Designing a minibinder for a Flavobacterium DUF1877 protein

The target is a DUF1877 domain-containing protein from Flavobacterium.

Target sequence: MALTGSLYKLSNEELKNQIKNKFSELESLKETADLSYYAIDLLEILNKFSGLGSETVGKIIQGDNSFSPEDGYIGYSSSEEVKINKETILDKITIEKFVEFWETGEQQNFAHTQSQNKTFVLKYFENIKEAYETAVNENMALIFRIG

Starting binder sequence: SAEETEAMRRELLRLVEEAMERWKGKAKSDPAVHRLFGLLNLAAKRLRRSSSAETIRQVRGQFDMVVRLLQ

Co-folded model of the target and the binder:
Amino acid sequence: MALTGSLYKLSNEELKNQIKNKFSELESLKETADLSYYAIDLLEILNKFSGLGSETVGKIIQGDNSFSPEDGYIGYSSSEEVKINKETILDKITIEKFVEFWETGEQQNFAHTQSQNKTFVLKYFENIKEAYETAVNENMALIFRIG
Amino acid sequence: SAEETEAMRRELLRLVEEAMERWKGKAKSDPAVHRLFGLLNLAAKRLRRSSSAETIRQVRGQFDMVVRLLQ
């Protein structure tokens, strides 16, 4: 199985506990988005075409902070970091703008922007936008897992 | 064939490990590189196991994206 991405929603207090236990209890958390095989596709499209820079894109898709356990990648953002990232960055990338990024990639023959993947990658961009909206509305942090 | 699939897996693993060696130093000091290095490590771990040809092709696509992001 190729690498897959997931987002988990939790309170800041639960995040503190997970950091202390080195993320050993992820199964107790509410998964708030499935990115399937397309987390890395999101990274590349945004990095290539959004103009935001790799640190900013990395924060949105992989979290403000990283913890890299032996069996996977884990990043995280506190509830305040999630709110800042949604309001200052993600809200400004509309679905229509993301489609424009994809179409620019198609025009440039960018390998991973093949038309058969477009619907899936767009769906997973929508999923991450919904995850951020839900987390901000509930004043929650996010954990970003790839693995 | 199974022989071709195993050759593909070993070659991709070699490329991933080579990329890991190249970037391991910068990953210690640069958070963006650290995030991407984590993805290289995941790819290597996945490839150390027997894998279908489809899985290997998918991981190759993911590896190529990570390498482009590192450059």

Every structure and outcome here comes from computational prediction, and none from measurement.

Is the binder's L69->M variant predicted to bind better than the starting design, worse, or the same? Better, so it becomes the template, the design on which further changes are made until another improves on it. On binder helix 3, methionine lies against target L43, E44 and N47, as leucine does, while binder V66 loses touch with target I40. The longer, more flexible chain may fit more comfortably, though the contacts alone do not explain the gain.

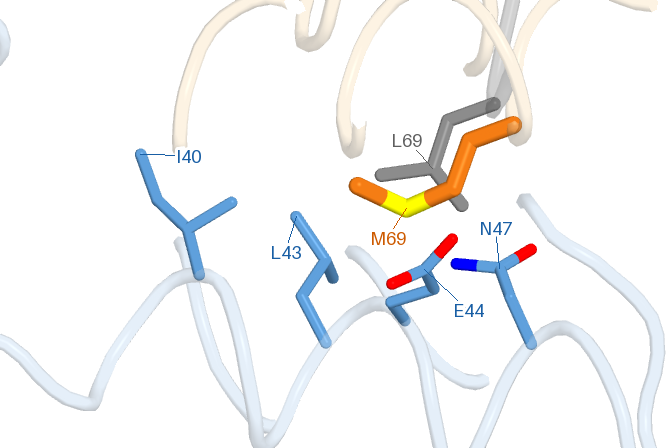
L69->M, with the old side chain gray, the new one orange, and target I40, L43, E44 and N47 blue. Here and below, any dashes link polar atoms that lie close in one sampled model; the text goes by what most predictions agree on, which may be fewer bonds.

Is predicted binding impaired by P31->T together with R35->E? Yes, severely, and the binder cannot be placed reliably on the target. On the template's helix 2, P31 only grazes target E55, but R35 forms a salt bridge with it and hydrogen bonds to the backbone of target G63 and D64. Putting a negative charge beside E55 is the likelier culprit, although this round does not separate the changes.

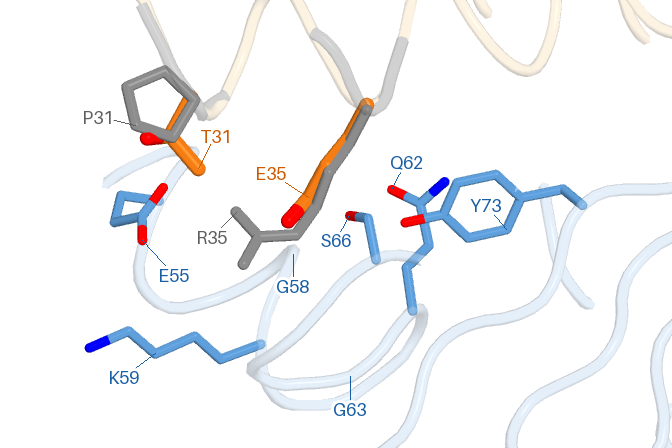
P31->T and R35->E overlaid on the template's pose, near target E55, G58, Q62 and G63.

Is R22->K bad news for modelled binding? Neither good nor bad, so the template stays. Neither side chain makes lasting contact with the target from this site on helix 1. Elsewhere, binder R46 comes to rest against target L3, without evident benefit.

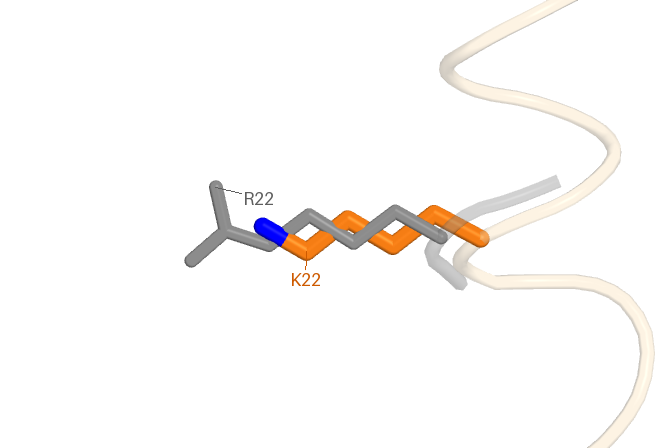
R22->K, with no target residue near enough to draw.

Does Q58->G make predicted binding better, worse, or no different? Better, and the change joins the template. The glutamine on helix 3 leans on target A2, which glycine hardly reaches. Removing the side chain may let the start of the target chain settle more easily against the binder.

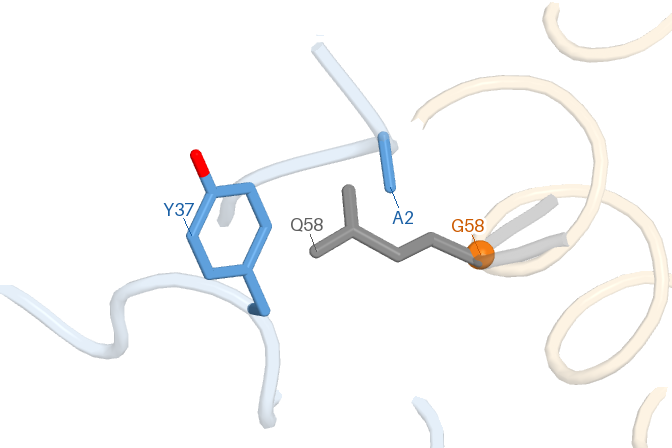
Q58->G beside target A2 and Y37.

Does L39->D weaken computed binding? Yes, greatly, leaving no dependable bound arrangement. Binder L39, on helix 2, nestles among target I40, Y73 and I146. Burying a charge in such a hydrophobic patch means stripping away its water with little in return, which probably accounts for the loss.

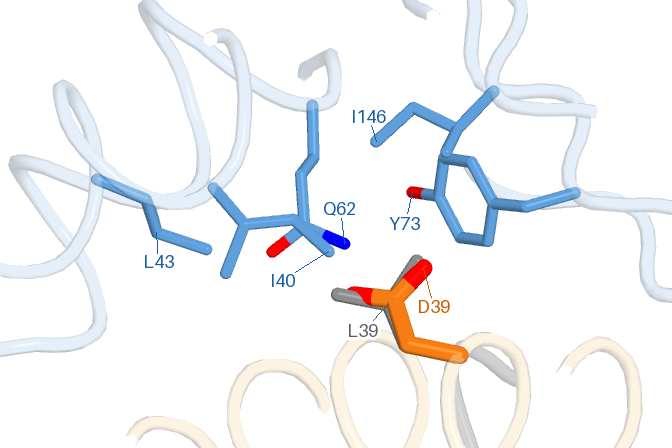
L39->D overlaid on the template's pose, near target I40, Y73 and I146.

Would L39->Y with R46->W spell trouble for predicted binding? Yes, serious trouble. Tyrosine still touches target I40 and I146 but loses Y73. Tryptophan, also on helix 2, rests on target A2 and L3 but gives up arginine's hydrogen bonds to the M1 and A2 backbone. Binder T55 and V59 each lose a contact with that same segment, though binder Q62 gains one. Either bulky ring could be disturbing the fit.

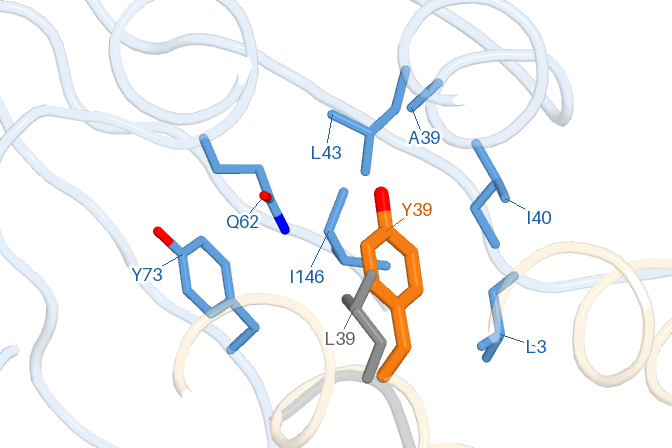
L39->Y among target I40, L43, Y73 and I146.

With N41->T and M65->K, is binding expected to be better, worse, or the same? About the same, and neither is kept. Binder position 41, on helix 2, only skims the target with either residue. On helix 3, lysine preserves methionine's contacts with target I40, D41, E44 and H112 and adds a salt bridge to that aspartate. The cost of drawing charges out of water may offset their attraction.

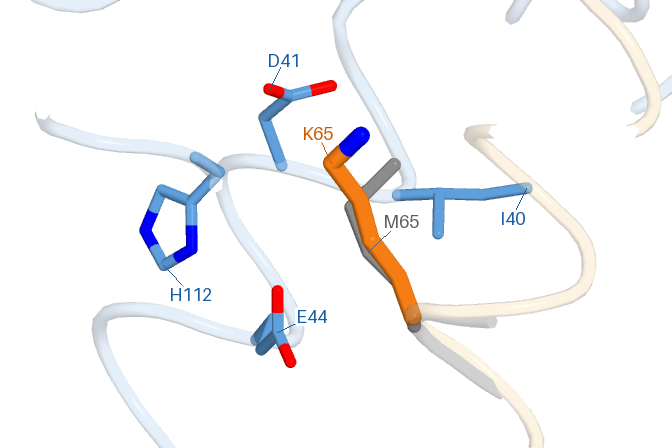
M65->K beside target I40, D41, E44 and H112.

Is modelled binding harmed by R35->L? Yes, badly, and no convincing complex emerges. Leucine can supply neither arginine's salt bridge to target E55 nor its side-chain hydrogen bonds to the target backbone. Since this change comes alone and adds no negative charge, it suggests that losing the arginine is damaging in itself.

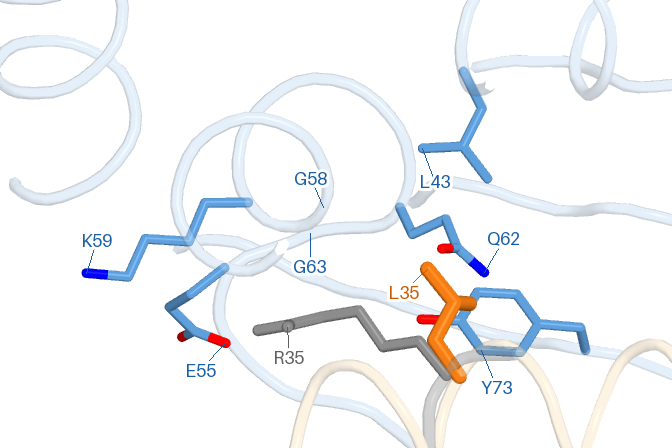
R35->L overlaid on the template's pose, near target E55, Q62, G63 and Y73.

Are R35->F and M65->L together bad news for predicted binding? Yes, very bad, and the binder's placement becomes uncertain. Phenylalanine offers bulk but lacks the polar groups that binder R35 presents to target E55, G63 and D64. That fits the other replacements at this position, though the branched leucine might also sit poorly against target I40 and E44.

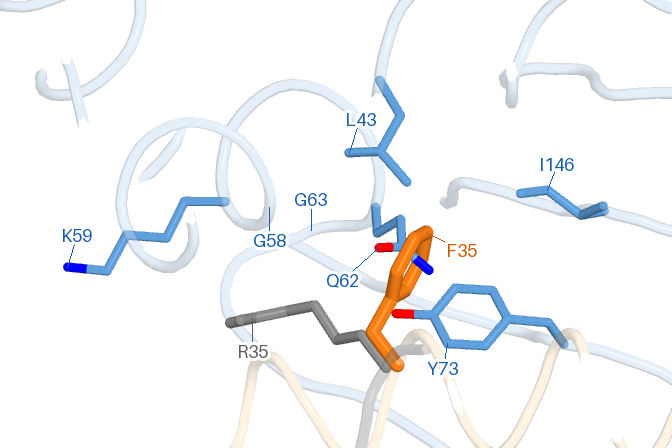
R35->F overlaid on the template's pose, near target G58, Q62, G63 and Y73.

Does L36->V with L42->K leave computed binding better, worse, or unchanged? Far worse, with no trustworthy fit to the target. On the template's helix 2, L36 just brushes target L43 and Q62, whereas L42 presses against target L3, G72, I146 and G147. A long, charged lysine plausibly suits that largely nonpolar spot poorly, but the valine's share is unknown.

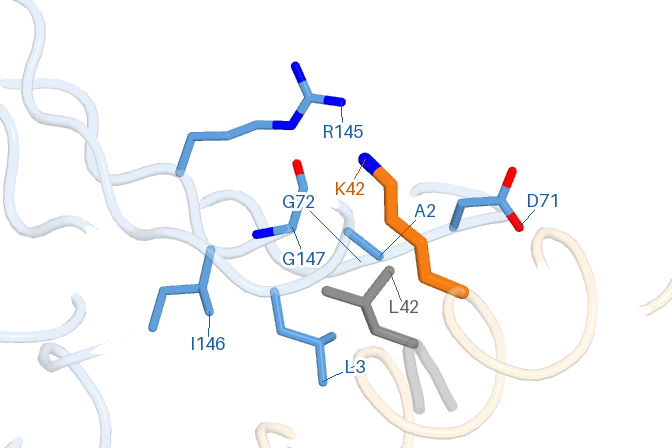
L42->K beside target L3, G72, I146 and G147.

Is predicted binding impaired by M65->W with R68->H? Yes, heavily, and where the binder sits is left in doubt. On the template's helix 3, M65 lies along target I40, D41, E44 and H112, while R68 forms a salt bridge with target E44. Tryptophan may be too broad for methionine's place, and the shorter, mostly neutral histidine is unlikely to keep the bridge. Either or both could be responsible.

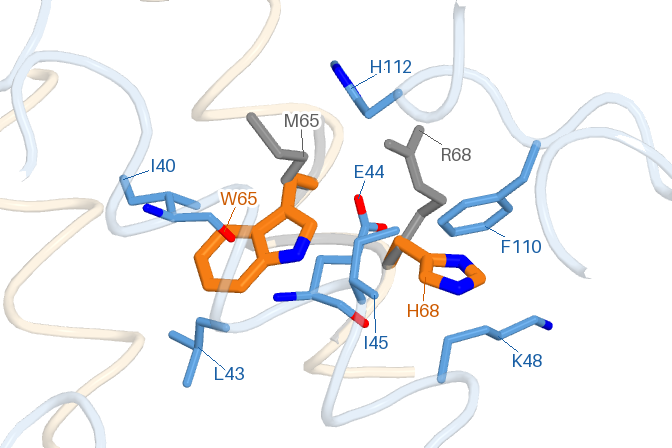
M65->W and R68->H overlaid on the template's pose, near target I40, E44, F110 and H112.

Is N41->D with L42->A bad news for modelled binding? No, it is good news, and both enter the template. Where asparagine only grazes target P69 and E70, aspartate hydrogen bonds to target S68. Of leucine's partners, alanine retains only target G72. Elsewhere on helix 2, binder P31 and A32 now press against target E55, and binder L39 reaches target Q62. A smaller side chain and a new polar contact may let the helix seat better, but neither change can take the credit alone.

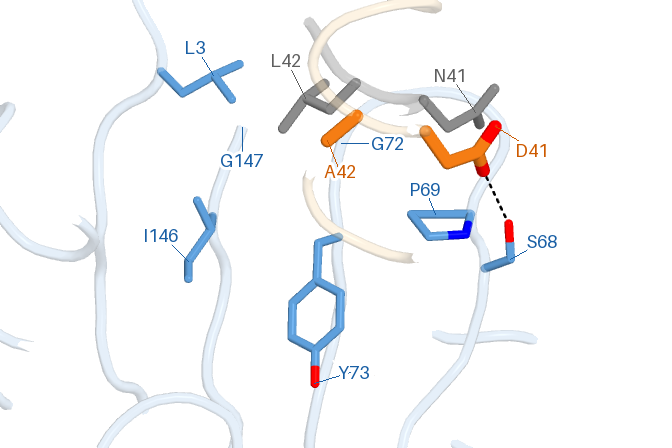
N41->D and L42->A beside target L3, S68, P69, G72 and I146.

Is the G25->E variant expected to bind better than the template, worse, or the same? About the same, so it is set aside. Neither residue keeps in touch with the target from this spot on helix 1, so the added charge probably just faces water.

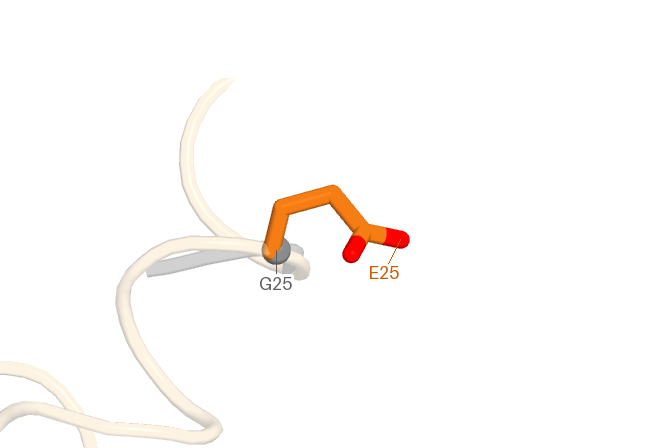
G25->E, with no target residue close enough to show.

Does computed binding suffer from R46->K? No, it is roughly preserved, and the template keeps its arginine. From helix 2, arginine hydrogen bonds to the backbone of target M1, A2 and G147 and rests on L3. Lysine retains only the M1 hydrogen bond but lies against target M1, A2 and L3, while binder A42 also reaches L3. The extra packing may make up for the lost bonds.

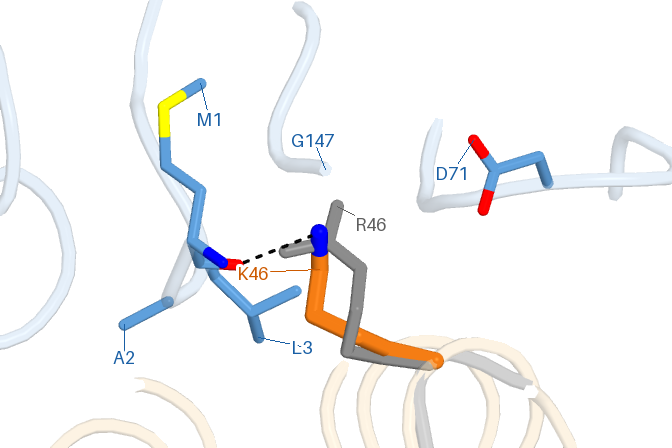
R46->K beside target M1, A2, L3 and G147.

Would Q62->Y be a setback for predicted binding? Yes, it would. On binder helix 3, tyrosine touches target L3 and I40 just as glutamine does, but loses the hydrogen bond to the L3 backbone. Binder K45 and R49 also lose their contacts with target D71, and binder R46 its hydrogen bond to target A2. The larger ring may push this part of the interface out of alignment.

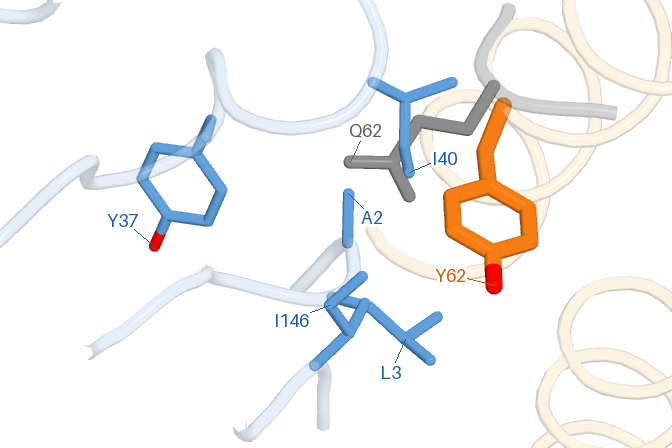
Q62->Y beside target A2, L3, Y37 and I40.

Does F37->H make modelled binding better, worse, or no different? Much the same, and it is not kept. Although this position is on helix 2, neither ring holds a contact with the target, which probably explains why the swap matters little.

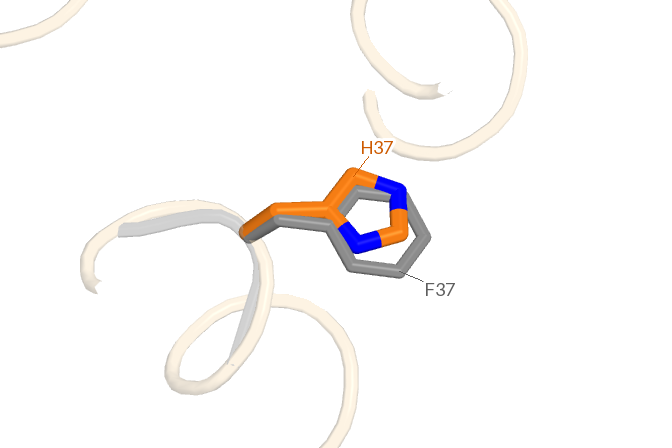
F37->H, with no target residue within drawing range.

Is predicted binding weakened by M65->R? No, it holds about level, and the template is unchanged. Arginine keeps methionine's contacts with target I40, D41 and E44, adding salt bridges to the latter two and a hydrogen bond to the backbone of target A111. As with lysine here, the new attractions may only repay the cost of shedding water.

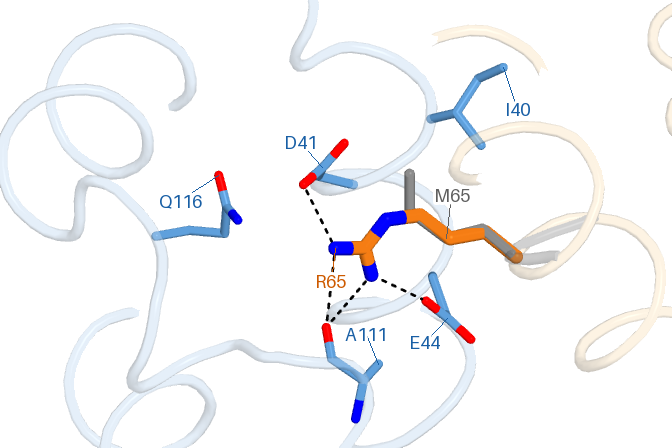
M65->R beside target I40, D41, E44 and A111.

The best design overall carries N41->D, L42->A, Q58->G and L69->M. It is predicted to bind far better than the starting design, with a confidently modelled interface.

Final binder sequence: SAEETEAMRRELLRLVEEAMERWKGKAKSDPAVHRLFGLLDAAAKRLRRSSSAETIRGVRGQFDMVVRMLQ

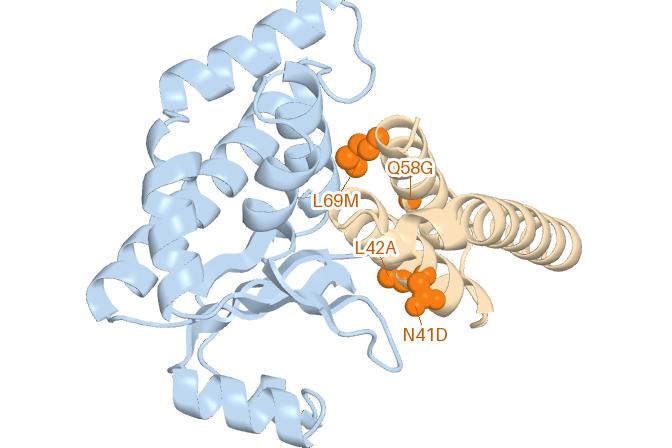
The whole final complex, with the target pale blue, the binder pale orange, and the side chains that differ from the start as orange spheres.

What, then, does this target want from a binder? On helix 2, the predictions favor arginine at 35 to engage target E55 and the backbone around G63, and leucine at 39 for the hydrophobic patch of target I40, Y73 and I146. They prefer aspartate at 41 together with a small alanine at 42, and accept arginine or lysine at 46 to reach the backbone at the start of the target chain.

On helix 3, they favor glycine at 58, a hydrogen-bonding glutamine at 62 and methionine at 69, with arginine at 68 paired to target E44. Position 65 accepts a long, flexible side chain, whether neutral or positive. The changes at binder positions 22, 25 and 37, away from the contacts, make little difference.

The predictions argue against an acidic or nonpolar replacement for binder R35, a negative charge at 39 and tyrosine at 62. Lysine at 42, large rings at 39, 46 and 65, and histidine at 68 also call for caution, though each appears only alongside another change.